The target was a DUF3892 domain-containing protein from an unclassified Nitrosopumilus. The site of interest was a patch of beta strands and adjoining loops, where small hydrophobic side chains lay among histidines and acidic residues.

Target sequence: MEKWADYLISAVSYENHLIHVVVRHADTDTGITDGEAVDRMTISSDMKKGLEYYTMYSGKDTWRRGSKIRLFSMGGEMYLRADSNRAKMDNLGDLPSTDMEPLIPKELEHKPDASGQKTR

Starting design, a 64-residue minibinder: PSEEEEEAEIERLIREVYRRDPPFARFLYRLLEEGAKTGKAPSYRRIVRQLIELFLRKAEEEQQ

Structure prediction before any mutation:
């Protein structure tokens, strides 16, 4: 089975506009694992080591691959984003989250880039 | 413990979280709803329990 990433994030909690914790899943040769809670430092540390993180969305009987999460530096700080905006805050898109409401309710600003699907 | 007992215990713990951090408690409830919606309730209860443990550990460390 082809890997999508090293880890996939299905839900996120934010605190002060930064990731607090996420639910992540390992993307293994035998499938996507059940989720586990990890903090921001774990994610950023993994990404600095070259591990790849994507968002992942729940379908009825499938997972859908979302967007690649990027780590970028600004003002001596690191931020994690699933979009191309260079804002001084984390944003993993429209995953289930604590306070993430559509900032622009007139349309969906972010769509998953789902090039494949896997059974859960 | 039965499934009903697990759900009651988690509900009690989330009410404790709500007293300290209402947005985080609402996030925990959303995860439980996601578990019910997708047929993965046991997995999501495990995740929620892990998150509660992390929350309580962090709160304990900040009391120093």
């Amino acid at each position: 089975m082809e890997k999508w990433a090293d880890y996939l994030i299905s839900a996120v909690s934010y605190e002060n506009h930064l990731i607090h914790v996420v639910v992540r899943h390992a993307d293994t040769d035998t499938g996507i694992t059940d989720g586990e809670a990890v903090d921001r430092m774990t994610i950023s540390s993994d990404m600095k080591k070259g591990l790849e993180y994507y968002t992942m969305y729940s379908g009825k009987d499938t997972w859908r691959r979302g967007s690649k999460i990027r780590l970028f530096s600004m003002g001596g700080e690191m931020y994690l984003r699933a979009d191309s905006n260079r804002a001084k805050m984390d944003n993993l898109g429209d995953l289930p989250s604590t306070d993430m409401e559509p900032l622009i309710p007139k349309e969906l600003e972010h769509k998953p880039d789902a090039s494949g699907q896997k059974t859960r | 413990p039965s499934e009903e007992e697990e759900e009651a215990e988690i509900e009690r713990l989330i009410r404790e979280v709500y007293r300290r951090d209402p947005p985080f408690a609402r996030f925990l409830y959303r995860l439980l709803e996601e578990g019910a919606k997708t047929g993965k309730a046991p997995s999501y209860r495990r995740i929620v329990r892990q998150l509660i443990e992390l929350f309580l550990r962090k709160a304990e460390e900040e009391q120093q």

All the structures and binding effects described here were predicted by computation, and none was measured. Each variant was made from the best design so far, called the parent, and every substitution was in the binder. The starting design had no reliable placement on the target, so what its residues touched was unknown.

The first variant changed Phe27 to Tyr and Leu31 to Phe in helix 2, along with Ser43 to Ala and Leu51 to Asn in helix 3. It ranked lower than the parent. Its placement was also uncertain, so no contact could explain the result.

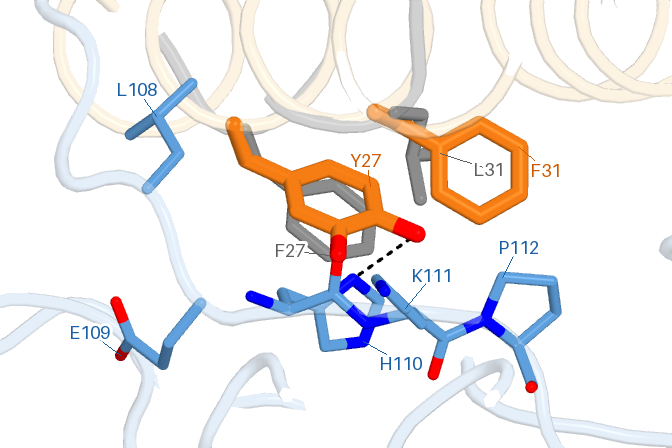
Phe27 to Tyr and Leu31 to Phe, with the parent overlaid on the variant's pose, old side chains in gray, new ones in orange and target residues Leu108 through Pro112 in blue. Throughout, dashed lines are the polar contacts of just the one model drawn; a bond that most other predictions lack is treated as absent in the text.

The next variant combined Phe27 to Leu and Leu31 to Ile in helix 2 with Gln50 to Met and Leu51 to Glu in helix 3. It was predicted to bind worse. No clear binding mode emerged, and the effect of the new charge could not be separated from the other changes.

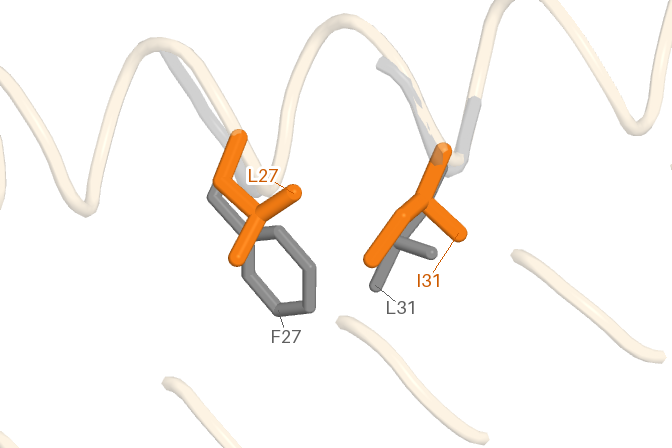
Phe27 to Leu and Leu31 to Ile, with no target residue near enough to draw.

Phe27 to Leu was then tried alone, trading an aromatic ring for a smaller, branched side chain. The substitution was predicted to impair binding. The ring may have offered something that leucine could not, although neither model was dependable enough to show what.

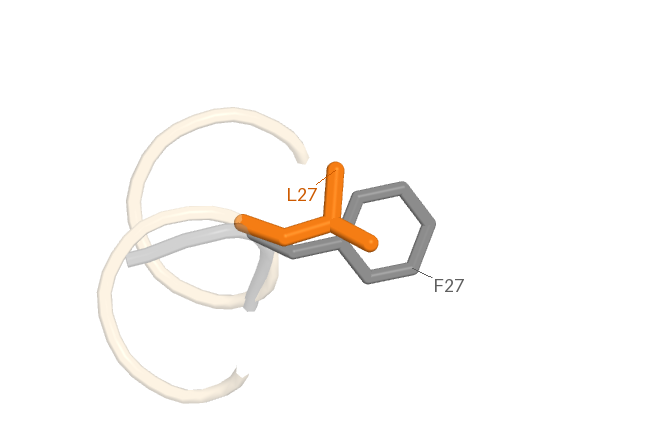
Phe27 to Leu, with no target residue within drawing range.

Another variant changed Phe24 to Met in helix 2, and Arg46 to Pro, Leu54 to His and Lys58 to Asn in helix 3. This set ranked lower, and its position on the target was unresolved. Proline tends to disrupt helices, which made it one plausible cause.

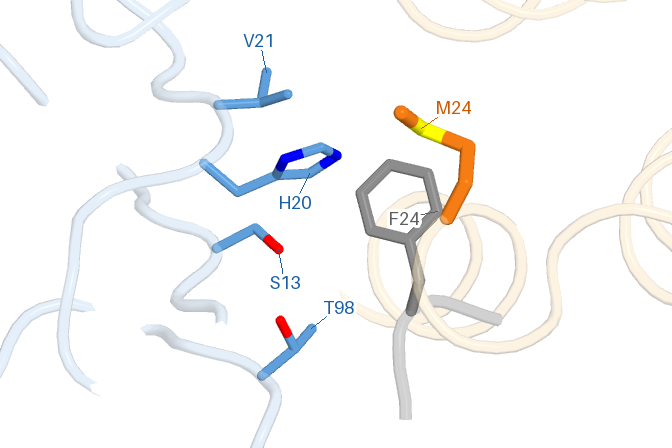
Phe24 to Met, shown with target residues Ser13, His20, Val21 and Thr98.

Phe27 to His, Arg30 to Glu and Glu34 to Asp in helix 2 came together with Arg46 to Ser in helix 3. The variant was predicted to bind worse, and it gave no trustworthy contacts. Its more negative charge may have suited an acidic site poorly, but it had also lost Phe27.

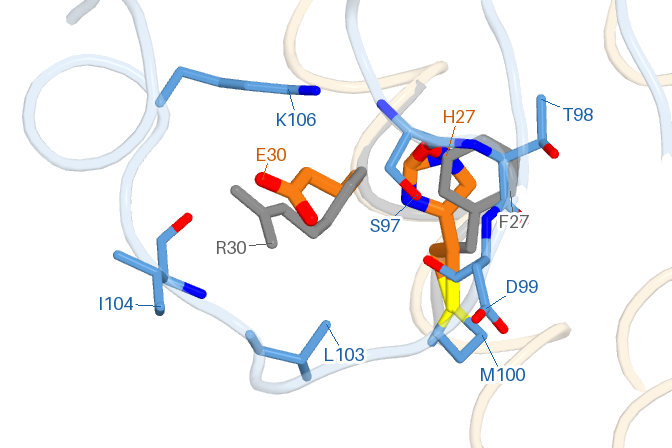
Phe27 to His and Arg30 to Glu, with target residues including Thr98, Asp99, Met100 and Lys106.

Arg30 to Ile replaced a long, positive side chain on helix 2 with a compact hydrophobic one. It ranked lower than the parent. With the binder's placement still in doubt, the cause was unclear.

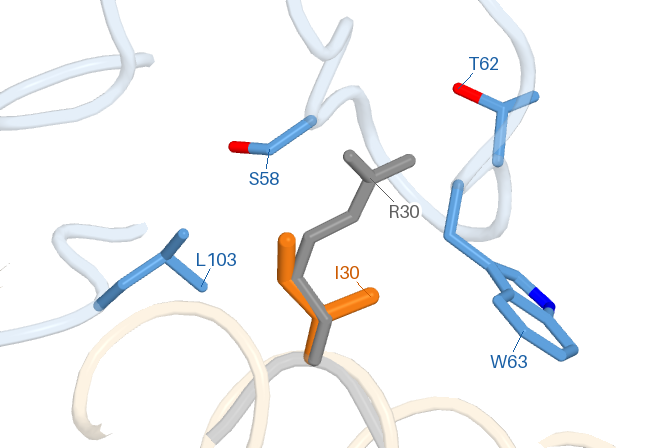
Arg30 to Ile, shown with target residues Ser58, Thr62, Trp63 and Leu103.

On helix 3, Ile47 to Tyr introduced a large ring with a polar tip. This was predicted to impair binding. Tyrosine may have been too bulky here, though there was no credible interface against which to check that idea.

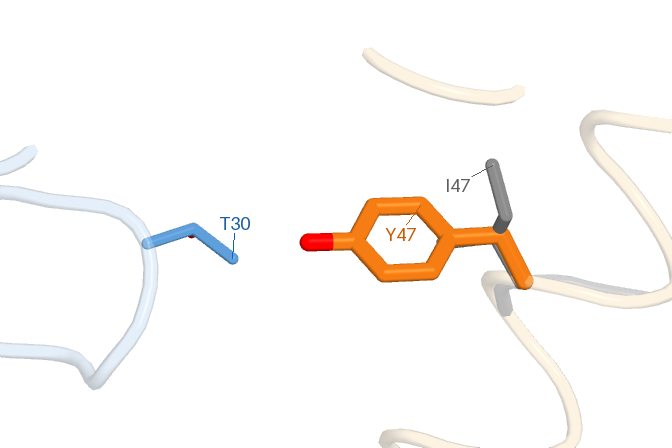
Ile47 to Tyr, shown with the target's Thr30.

Still working from the starting design, the next variant changed Glu34 to Ile in helix 2, Lys40 to Arg in the following loop, and Ile47 to Val and Phe55 to Asp in helix 3. It ranked higher and became the parent, carrying all four substitutions forward.

The binder now had a well-defined position. Its Val47 rested against the target's Val23, Gly35 and Glu36, and its Ile34 against the target's Pro96, while Arg40 and Asp55 made no consistent contact. The smaller valine may have let helix 3 sit close to the strands, and isoleucine probably suited a proline ring better than glutamate did. No single substitution could be given the credit.

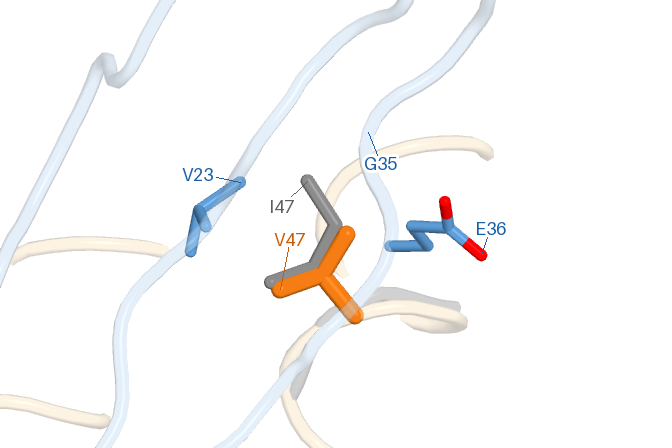
Ile47 to Val, shown with target residues Val23, Gly35 and Glu36.

Glu33 to Phe altered a helix 2 residue that had no lasting contact with the target. The variant was predicted to bind worse than its parent and could no longer be placed reliably. Contacts did not explain this, though an exposed aromatic ring might have encouraged competing orientations.

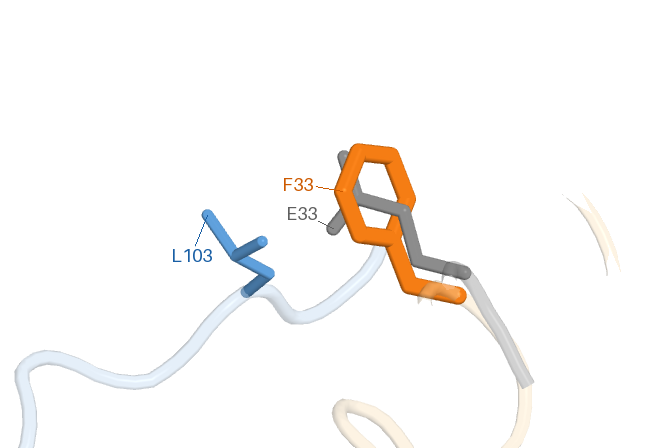
Glu33 to Phe, shown with the target's Leu103.

Gln50 to Thr changed a helix 3 residue that formed a hydrogen bond to the backbone of the target's Ala37. It ranked lower, and the binding mode became uncertain. Threonine can also form hydrogen bonds, but it was probably too short to reach that backbone, and its branched side chain is less favorable in a helix.

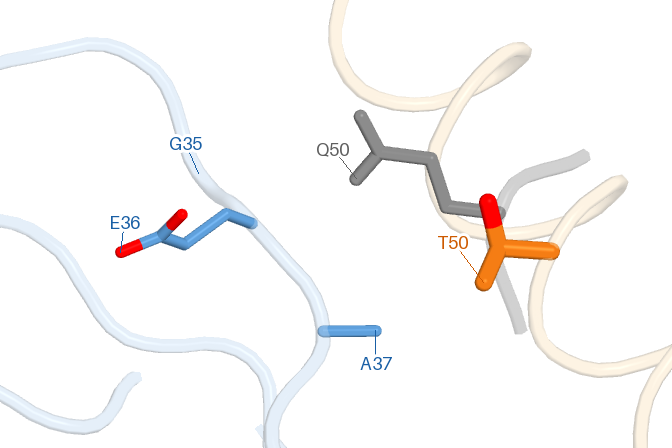
Gln50 to Thr, shown with target residues Gly35, Glu36 and Ala37.

The next variant combined Tyr29 to Arg in helix 2, Arg40 to Glu in the loop, and Arg46 to Phe and Lys58 to Arg in helix 3. In the parent, Tyr29 lay against the target's Leu108 and Arg40 had no regular partner. Arg46 and Lys58 formed salt bridges with the target's Asp34 and Glu15, respectively.

Together the substitutions were predicted to impair binding, and no dependable contacts remained. Phenylalanine could not have kept the salt bridge to Asp34, but losing the tyrosine ring or reversing the loop's charge may have mattered as much.

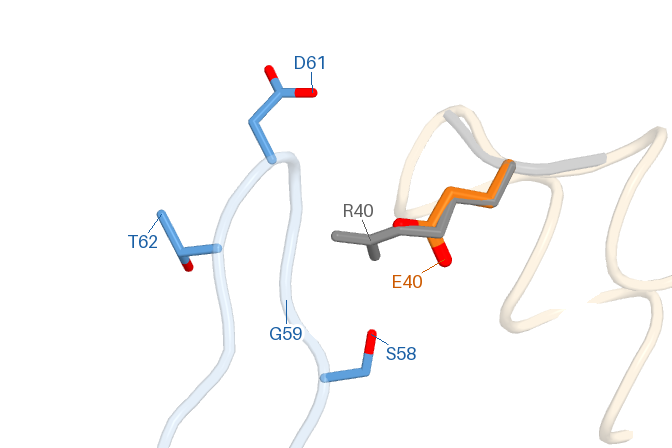
Arg40 to Glu, with the variant overlaid on the parent's pose beside target residues Ser58, Gly59, Asp61 and Thr62.

Leu51 to Ala shortened a helix 3 side chain that pressed against the target's Val21 and Ala37. This variant was predicted to bind far better, and it became the parent.

Ala51 only grazed those same residues, and the binder shifted on the target. Its Asp55 gained a hydrogen bond to the target's His20, while its Glu62 came near the target's similarly charged Glu15. On helix 2, Phe27 lost contact with the target's Pro96 and Thr98, and Arg30 with the target's Met100. Leucine had probably been propping helix 3 away from the strands, and a methyl group let it settle. The asparagine and glutamate tried here earlier, among other changes, were both larger and more polar than alanine.

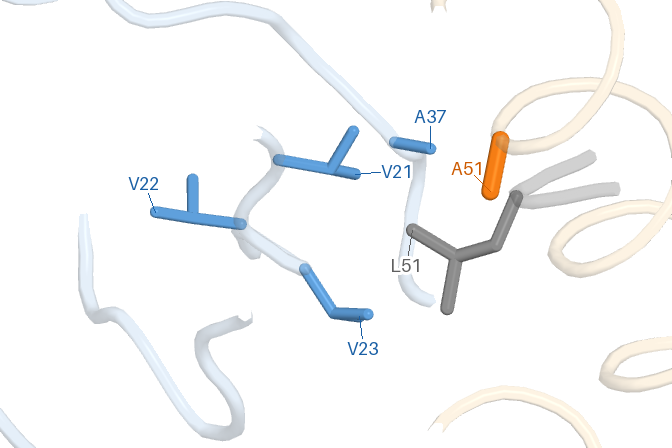
Leu51 to Ala, shown with target residues Val21, Val22, Val23 and Ala37.

Arg30 to Lys and Ile34 to Val in helix 2 were then combined with Leu54 to Thr and Lys58 to Arg in helix 3. In this parent, neither Arg30 nor Ile34 consistently touched the target. Leu54 lay across the target's Val21, Ala37, Val38 and Asp39, and Lys58 paired with its Glu15.

The variant ranked far lower. The binder moved, taking its Glu62 away from the target's Glu15, although Arg58 preserved the salt bridge. Lys30 just brushed the target's Met100, Val34 found no stable partner, and Thr54 kept only the contact with the target's Asp39. Lost hydrophobic packing at position 54 seemed the likeliest cause, though that substitution was not tested alone.

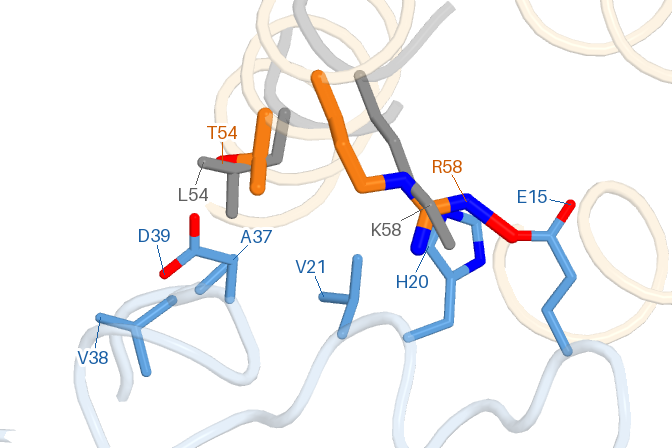
Leu54 to Thr and Lys58 to Arg, with target residues Glu15, His20, Val21, Ala37, Val38 and Asp39.

Arg46 to Tyr replaced a helix 3 residue that now only skimmed the target's Asp34 and Gly35. The variant ranked about the same, so the parent was kept. The binder shifted, and Tyr46 made no persistent contact. With its earlier salt bridge already gone, the arginine apparently had little left to contribute.

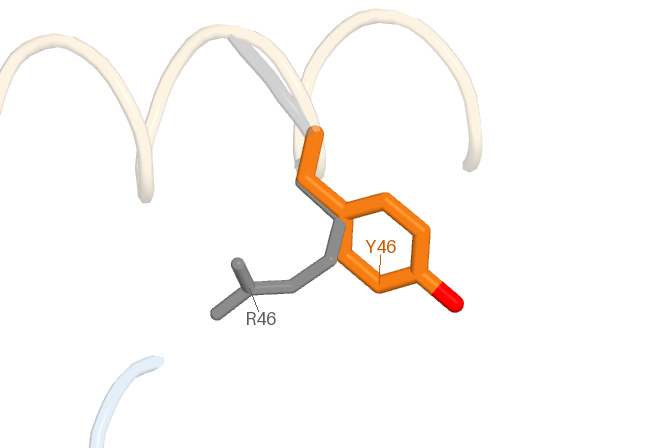
Arg46 to Tyr, with no target residue close enough to appear.

Another variant changed Leu31 to Met in helix 2, and Arg46 to Lys, Leu54 to Glu and Asp55 to Leu in helix 3. Leu31 had rested on the target's Val23, and Arg46 had lightly touched its Asp34 and Gly35. Leu54 had covered the target patch around Val21 and Val38, while Asp55 had both packed against and hydrogen-bonded to the target's His20.

This combination was predicted to bind far worse, and it had no well-defined placement. Glutamate at position 54 would have put a negative charge on a largely hydrophobic patch beside the target's Asp39, and a leucine side chain at 55 could not hydrogen-bond to His20. Either could have contributed, as could the other two changes.

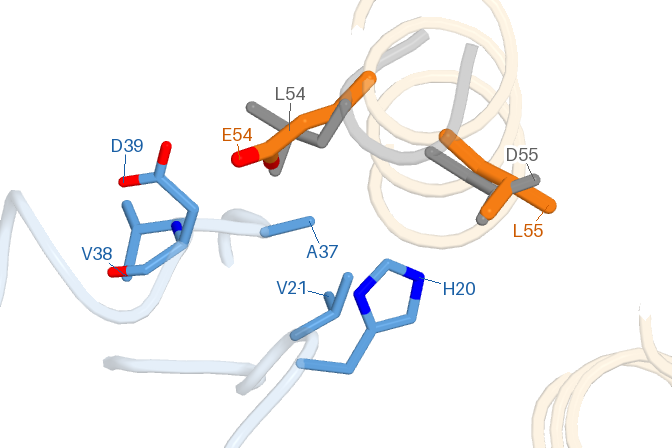
Leu54 to Glu and Asp55 to Leu, overlaid on the parent's pose beside target residues His20, Val21, Ala37, Val38 and Asp39.

Phe24 to Leu and Ile34 to Leu in helix 2 were tried with Arg46 to Phe and Gln50 to Thr in helix 3. Phe24 had nestled against the target's Ser13, His20 and Val21, while Gln50 had lain along its Glu36 and hydrogen-bonded to its Ala37 backbone. Ile34 and Arg46 had made little or no contact.

The variant ranked far lower, and its contacts could not be assigned with confidence. Gln50 to Thr had already ranked lower alone in an earlier parent, which made it a likely contributor. Removing the broad ring at position 24 may have added to the loss.

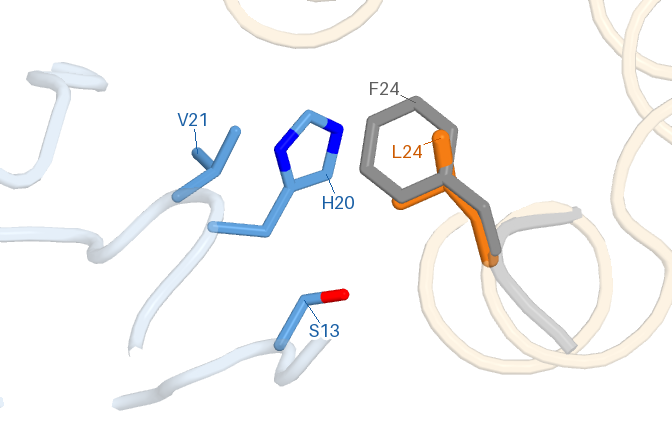
Phe24 to Leu, overlaid on the parent's pose beside target residues Ser13, His20 and Val21.

The best design overall was the Leu51 to Ala variant, which also carried Glu34 to Ile, Lys40 to Arg, Ile47 to Val and Phe55 to Asp. It was predicted to bind far better than the starting design, and its interface was modelled with confidence.

Final sequence: PSEEEEEAEIERLIREVYRRDPPFARFLYRLLEIGAKTGRAPSYRRVVRQAIELDLRKAEEEQQ

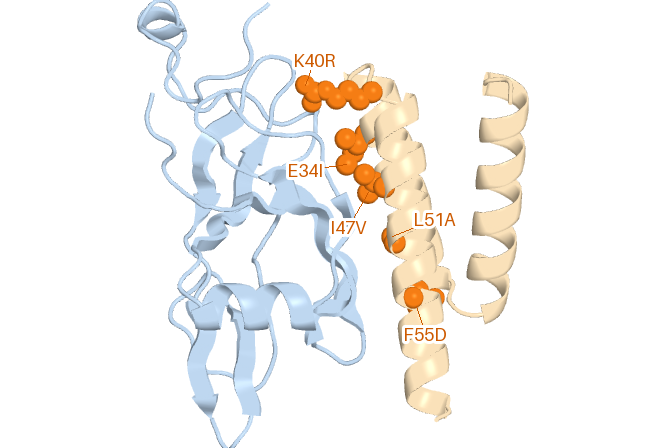
The whole final complex, with the target in pale blue, the binder in pale orange and the side chains that differ from the start as orange spheres.

Against this target, the predictions favored two helices laying hydrophobic side chains across the strands. On helix 2, that meant aromatic rings at Phe24, over the target's Ser13, His20 and Val21, and at Phe27, over its Ala11, Val12 and Ser13, with Leu31 covering its Val23. On helix 3, size appeared to matter: a compact valine at 47, a very small alanine at 51, and a full leucine at 54 to span the target's Val21 and Ala37 through Asp39. Of these, the alanine had the clearest support, because it was changed alone.

Around that core, the favored design had polar side chains able to reach specific partners on the target: Gln50 to the Ala37 backbone, Asp55 to His20, and a positive residue at 58 to Glu15. Position 46 tolerated tyrosine. The binder's Asp21 and Glu62 both remained near the target's Glu15, a possible repulsion that no substitution tested directly.

The predictions argued against extra bulk at 47 or 51, losing the ring at 27, shortening Gln50 and placing phenylalanine at 33. Less directly, since these changes came in groups, they also argued against a polar or charged residue at 54, a hydrophobic one at 55, and giving up the ring at 24.